Designing a minibinder against an ArsR-type helix-turn-helix domain

A surface that mixes positive charge with exposed hydrocarbon poses a chemical problem: a binder must cover the greasy parts without leaving buried polar groups short of partners. The site on this target, an HTH arsR-type domain-containing protein, was such a surface, and the binder was an 89-residue minibinder. All structures and binding outcomes here were model predictions, and experiments might show otherwise.

Target sequence: MTGNVGGFEDPSAEVLGEAAAAFGLLASAARLHLMWALSQGESDVTHLAARVGGALPAVSQHLAKLKLAGLVNCRREGRRQVYYVGDPDVVTVVRVMVGQLTARSQHALAPVRELRGTGG

Starting binder: GAKEIIAKIEKKLDKIEKMLELVKGLEEGKDLFKMYHDIREDFDDFLNEDDDEPDEDDLRQFPEVMVGQMIEIKKEFAKKGLMKEVLAR

Predicted structure:
């Protein structure tokens, strides 16, 4: 038994502030889409822009913001800047949230059929 | 042309450098100086003379990528309240 482990304390204000800042970065459909794409593999700005349907300056700006926060990193390959995940825990949060919302959207469509059929 | 595009980008980078010099030494500005250094290195690497010249697609796309990065550094400068620090002096 460990006394401190058995008595969970609330997170510090510093921890909550850092977590809130990370969620603030994810409070953008465009940045969520980029994190989702990068969770599946590394990519460069041009490919990411094509995939998410954004203009190059906007996607580049989002990636710079994510990189500053440490959520992604990049390396040079010739004239290409290849971006990859910097914080896999944040990627896990993105994957879980998007997956849950996808599941809820599909489930909501199923009840329409049950309301109509009631005998099913 | 290419020379004009490169000159415009370099002029914008110089303006960002001058902006960051106003807050040189402040702890809040360290990340922005690192951002600037990374952006400048990307610019210098784009001009890289190592056996390879930028093609037409590179010249079309690179300025747009740089614009996005430069916009973000300016937004972070404002977000960190560094203009308030300058004005408070």
């Amino acid at each position: 038994m460990t006394g401190n482990v058995g008595g969970f304390e609330d997170p510090s204000a510093e921890v909550l502030g850092e977590a809130a800042a990370a969620f603030g970065l994810l409070a953008s459909a465009a940045r969520l889409h980029l994190m989702w794409a990068l969770s599946q593999g590394e990519s460069d700005v041009t490919h990411l822009a094509a995939r998410v349907g954004g203009a190059l300056p906007a996607v580049s700006q989002h990636l710079a913001k994510l990189k500053l926060a440490g959520l992604v990193n990049c390396r040079r390959e010739g004239r290409r800047q290849v971006y990859y995940v910097g914080d896999p825990d944040v990627v896990t949060v993105v994957r879980v949230m998007v997956g849950q919302l996808t599941a809820r959207s599909q489930h909501a469509l199923a009840p329409v059929r049950e309301l109509r059929g009631t005998g099913g | 042309g290419a020379k004009e595009i490169i000159a415009k980008i370099e002029k914008k980078l110089d303006k960002i450098e001058k902006m960051l010099e106003l807050v040189k030494g402040l702890e809040e500005g360290k990340d922005l100086f690192k951002m600037y250094h990374d952006i400048r290195e990307d610019f210098d690497d784009f001009l890289n003379e190592d056996d390879d010249e930028p093609d037409e697609d590179d010249l079309r796309q690179f300025p747009e990528v740089m614009v996005g990065q430069m916009i973000e550094i300016k937004k972070e400068f404002a977000k960190k309240g560094l203009m308030k620090e300058v004005l408070a002096r």

At the outset, the binder's second helix set M35 against target L68, D38 against target K67 and D45 against target R76. Binder F46 and the following loop met target R79. On the third helix, binder E64 lay over target L56 and P57, V65 over target V45 and S60, and E72 paired with target K65. This binder was the first lead. Every replacement below refers to the binder.

The first design, E10->R, M35->F, D38->E and E53->P, was flagged for a predicted affinity gain. Where methionine had reached only target L68, the phenylalanine ring also covered A64 and K67. Binder E38 kept the salt bridge to target K67, R10 made no steady contact, and P53 only grazed target R79. Binder L32 took over from D31 against target L68, while F46 lost a backbone hydrogen bond to target R79. Broader nonpolar coverage plausibly helped, though no replacement was tested alone. All four were carried forward as the current lead.

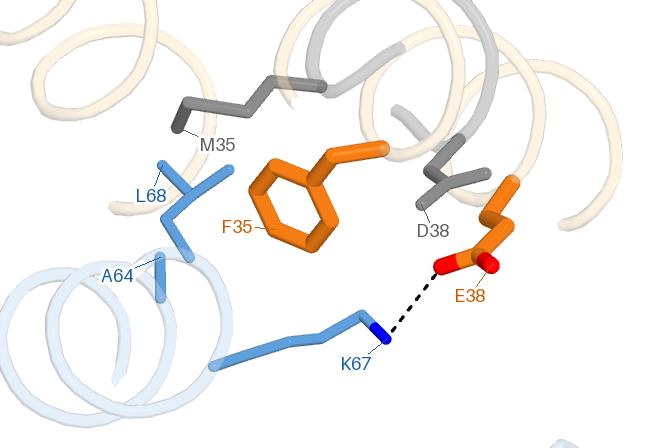
M35->F and D38->E beside target A64, K67 and L68, with old side chains gray, new ones orange and target residues blue. In every panel, a dashed line is a polar contact in that particular model; the text counts only contacts that most of the models share.

For L32->F, E49->F, V65->Y and E72->T, predicted binding deteriorated sharply against the current lead. The pose shifted, and binder positions 32, 65 and 72 all lost steady contact. Tyrosine may have been too large for valine's place on target V45 and S60, and threonine too short to replace glutamate at target Q61 and K65.

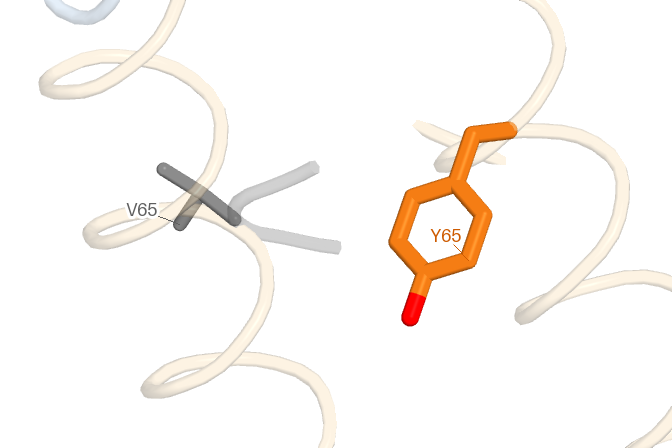
V65->Y with the old binder laid onto the new pose, no target residue being close enough to draw.

With E38->K, E49->K, D58->T and E64->L in place, the target was predicted to be engaged far worse. No reliable pose emerged, so only the old contacts could be read. Binder E38 had paired with target K67, and E49 and D58 had met target R79. Removing those acids and adding lysines probably suited this basic surface poorly.

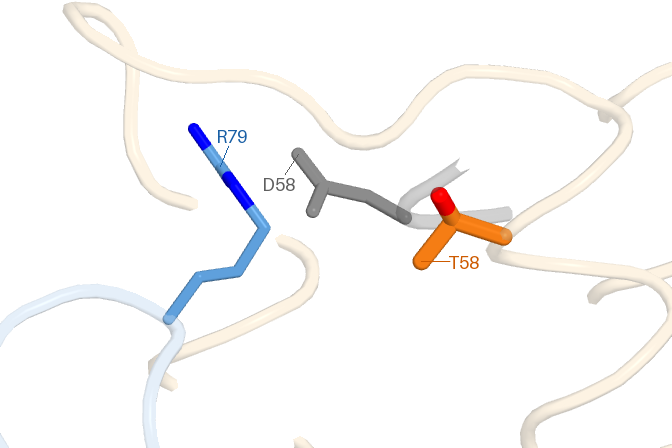
D58->T near target R79, with the variant laid onto the earlier design's pose.

P54->I, E64->M, V65->I and K79->E appeared to leave predicted binding about unchanged. Binder M64 and I65 kept their predecessors' contacts, and E79 turned a like-charge encounter with target K65 into a salt bridge. Around target R79, however, binder I54 nearly let go, D52 lost its salt bridge and D58 its packing. Gains and losses may have cancelled, and the current lead stayed.

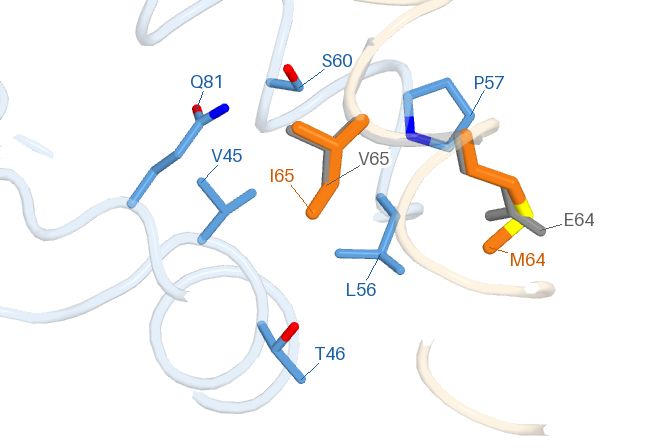
V65->I and E64->M with target V45, T46, L56, P57, S60 and Q81.

Next came F46->M, E64->K, E72->K and E76->Y, and the predicted call was much reduced binding. The model could not place the binder with confidence. Binder E72 had been salt-bridged to target K65, so a lysine there would probably be repelled.

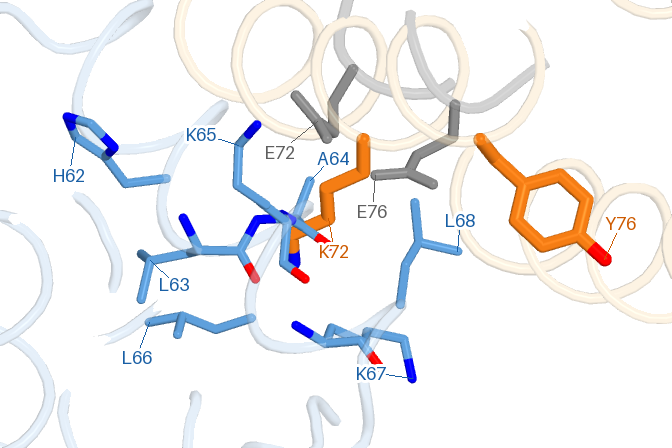
E72->K and E76->Y near target residues H62 through L68, overlaid on the earlier design's pose.

L32->I, E38->A, F46->Y and E72->Q drew a flag for a large predicted affinity loss. Binder Q72 kept glutamate's packing and its hydrogen bond to target Q61, but being neutral it made no salt bridge to K65. Binder A38 let go of target K67, and I32 hardly reached target L68. Binder Y46 gained a backbone hydrogen bond to target R79, evidently not enough. The lost charge pairs were a likely cost.

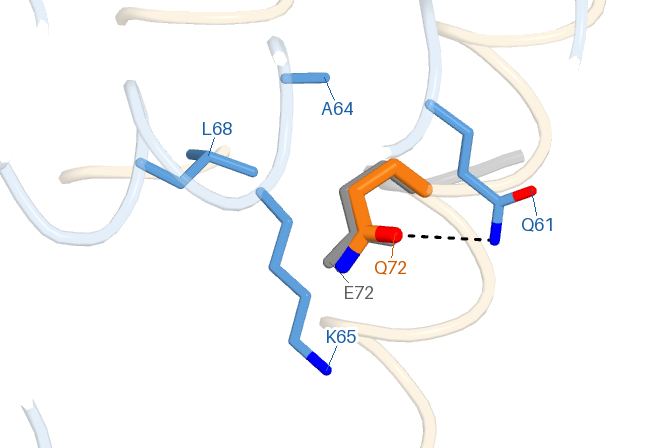
E72->Q with target Q61, A64, K65 and L68.

Under D42->A, D45->Y, D58->N and E72->D, modelled binding fell far below the current lead's, with no dependable pose. The first three removed salt bridges to target R76 and R79. Aspartate at binder position 72 kept the charge, but may have lacked the reach for target K65.

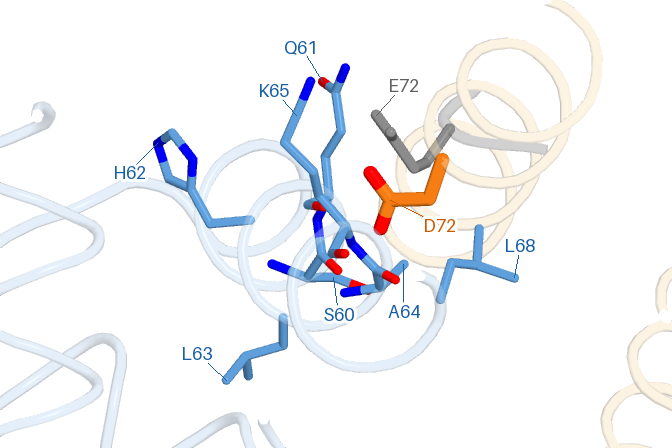
E72->D near target Q61, A64, K65 and their neighbors, overlaid on the earlier design's pose.

With L32->F, P53->L, E64->K and K79->R, predicted engagement was much poorer, and the placement was uncertain. Binder position 64 had packed against target L56 and P57, which offer no partner for a charge. Arginine at binder position 79 also retained the positive charge that had sat near target K65. Neither point identified a culprit.

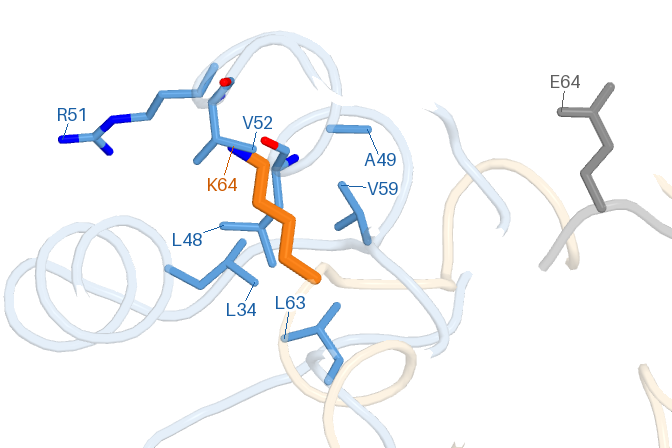
E64->K overlaid on the earlier design's pose, with target L34, L48, A49, R51, V52, V59 and L63.

D42->E, P53->E, D58->P and Q61->N appeared to impair predicted binding severely, leaving no trustworthy pose. Proline removed binder D58's salt bridge to target R79 and may have disturbed the third helix. Asparagine shortened a side chain that had rested on target T46 and L56.

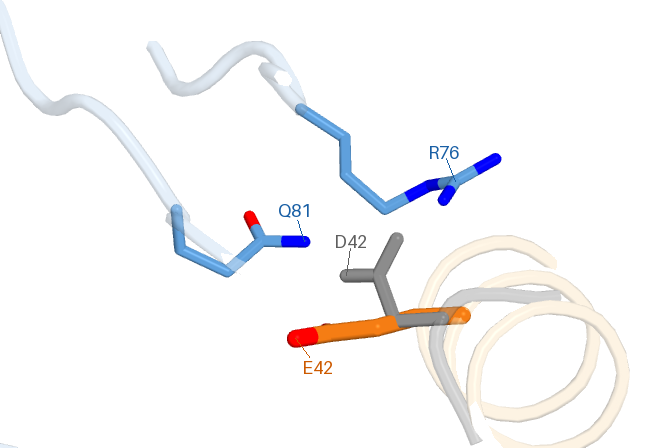
D42->E with target R76 and Q81.

For D42->N, D52->K, E64->L and V65->I, the predicted call was enhanced binding. Binder L64 covered target L56 and P57 with hydrocarbon instead of an acid, and I65 kept valine's contacts with target V45 and S60. Binder N42 traded a salt bridge for a hydrogen bond to target R76, and gave up its bond to Q81. Binder K52 lost the salt bridge to target R79 but kept the backbone hydrogen bond. Binder F46 regained its own such bond, and E49 settled against target G78.

A better nonpolar match was a plausible cause, but E64->L and V65->I had each appeared earlier in designs that brought no gain, so context mattered. Some salt bridges were evidently dispensable. All four replacements entered the current lead.

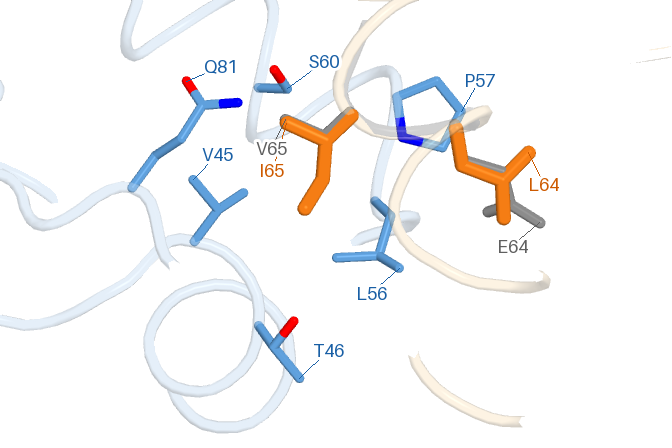
V65->I and E64->L with target V45, T46, L56, P57, S60 and Q81.

F35->M, D58->N, Q69->L and E76->V were flagged for a steep predicted loss of affinity. No convincing complex formed. Leucine could not supply binder Q69's side-chain hydrogen bond to target Q81, and methionine had previously covered less of the target than phenylalanine.

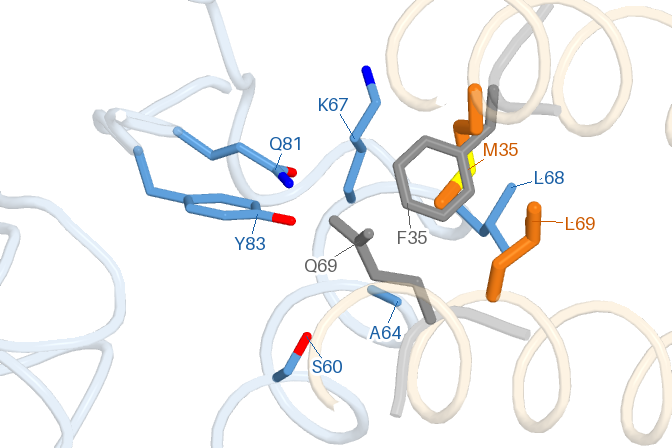
F35->M and Q69->L near target A64, K67, L68 and Q81, overlaid on the earlier design's pose.

After L32->Q, F35->P, P54->L and Q69->M, computed binding deteriorated greatly, and the pose was unresolved. Both binder L32 and F35 had covered target L68. One became polar and the other a proline, which lacks the backbone NH a helix needs, so both packing and fold may have suffered.

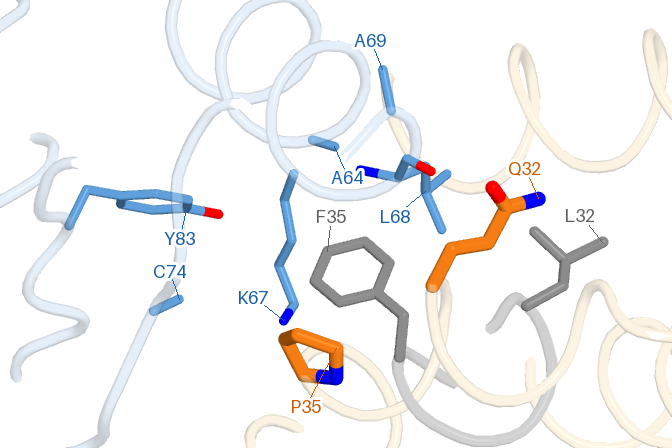
F35->P and L32->Q near target A64, K67 and L68, overlaid on the earlier design's pose.

With F35->L, N42->Q, F46->Q and P54->I, the target was expected to be held far less well, and no firm pose was found. The binder had lost the rings that lay against target K67 and R79. Flat aromatic faces suit such long basic side chains, which may explain part of the drop.

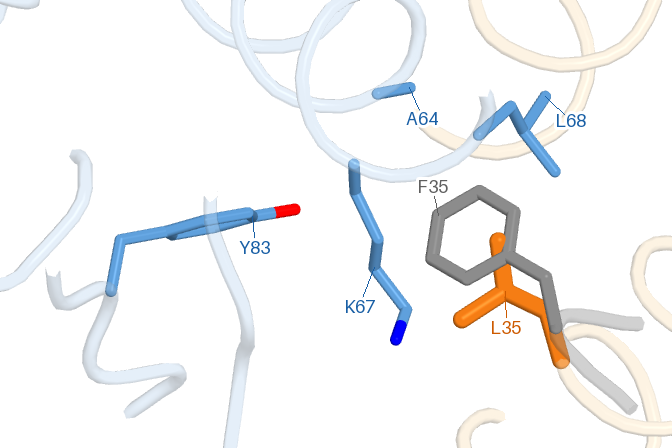
F35->L near target A64, K67, L68 and Y83, overlaid on the earlier design's pose.

E38->D, K52->Y, Q61->S and I71->A appeared to weaken modelled binding greatly, again without a credible pose. Three side chains had been shortened where they met target K67, T46 and Q61. Aspartate at binder position 38 had reached target K67 in the starting design, so that replacement was not an obvious cause.

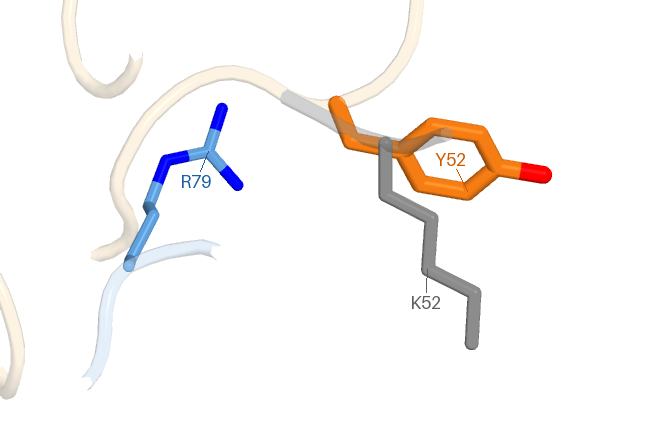
K52->Y near target R79, overlaid on the earlier design's pose.

The next design carried F35->M, E41->Q, P54->I and Q61->E, and the prediction was much reduced binding. Binder M35 again touched only target L68. Binder E61 still hydrogen-bonded to target T46 but sat near the like-charged target D44, a reminder that this site was not uniformly basic. Binder L32 left target L68, and N42 lost its hydrogen bond to target R76. New backbone hydrogen bonds to target R79 and S60 apparently did not compensate.

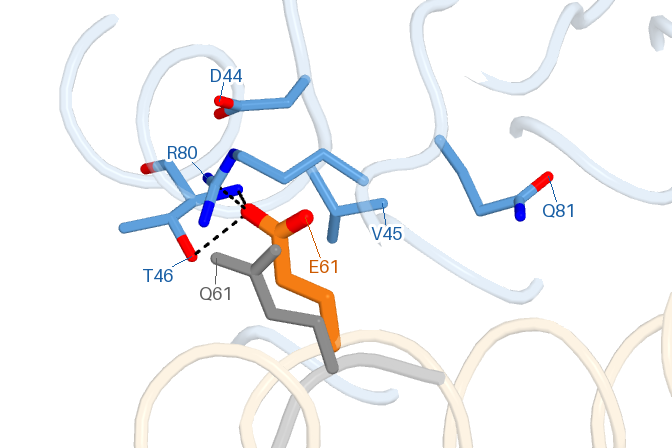
Q61->E with target D44, V45, T46, R80 and Q81, the old binder laid onto the new pose.

F35->M, P54->I, Q61->E and F77->L were flagged for a major predicted affinity loss, with no secure placement. Binder F77 had made no steady target contact. The other three replacements recurred from the previous design, which pointed to that group without singling out a member.

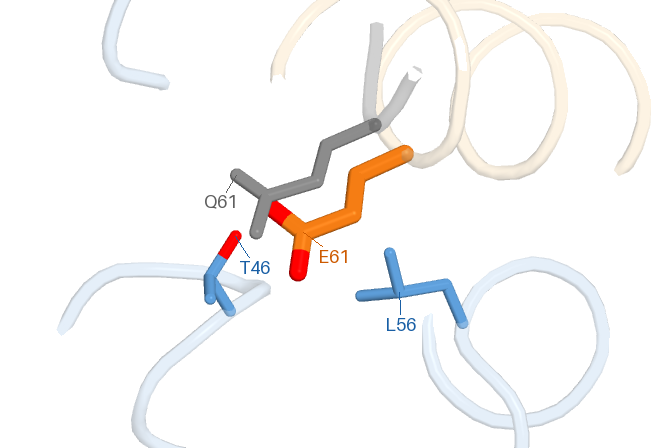
Q61->E near target T46 and L56, overlaid on the earlier design's pose.

With N42->W, F46->L, L47->F and E72->I, predicted binding dropped far below the current lead's, and the pose moved. Binder W42, L46 and I72 still packed against the target, but their hydrogen bonds to target R76, R79 and Q61 were gone. So were the salt bridges to target K65 and, from binder E49, to target R76. Packing alone seemed a poor substitute for polar pairing here.

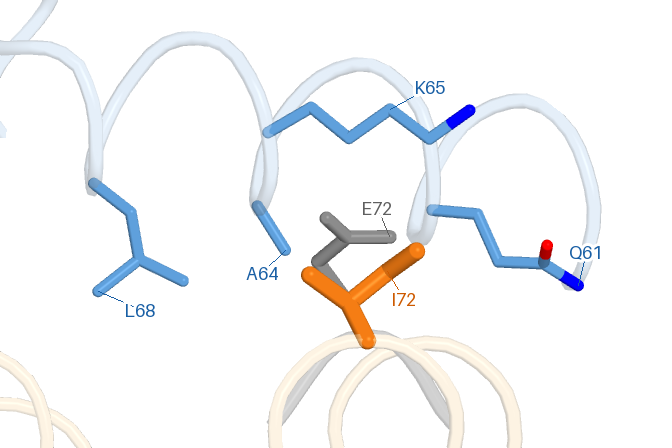
E72->I with target Q61, A64, K65 and L68.

The best design overall was the tenth, which combined its own replacements with those of the first. It had a confidently modelled interface and was predicted to bind far better than the starting binder.

Final binder: GAKEIIAKIRKKLDKIEKMLELVKGLEEGKDLFKFYHEIRENFDDFLNEDDKPPDEDDLRQFPLIMVGQMIEIKKEFAKKGLMKEVLAR

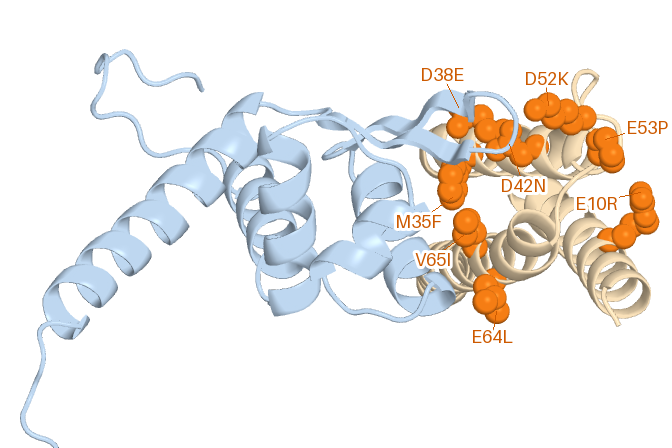
The whole final complex, target pale blue and binder pale orange, with side chains that differ from the start as orange spheres.

Because replacements always came in groups, the preferences at single positions remained inferences. The predictions favored nonpolar cover in two places: binder L32 and F35 around target L68, and binder L64 and I65 over target L56, P57 and V45. They favored acids at binder positions 38, 45 and 49, facing target K67 and R76, and especially glutamate at 72, facing target Q61 and K65. Neutral amides at binder positions 42, 61 and 69 suited target R76, T46 and Q81, while binder F46, P54, D58 and the loop backbone held target R79.

The predictions weighed against removing the ring at binder position 35, placing proline in the contacting helices, adding an acid at 61, lysine at 64 or a bulky aromatic at 65, and giving up the charge or reach of binder E72.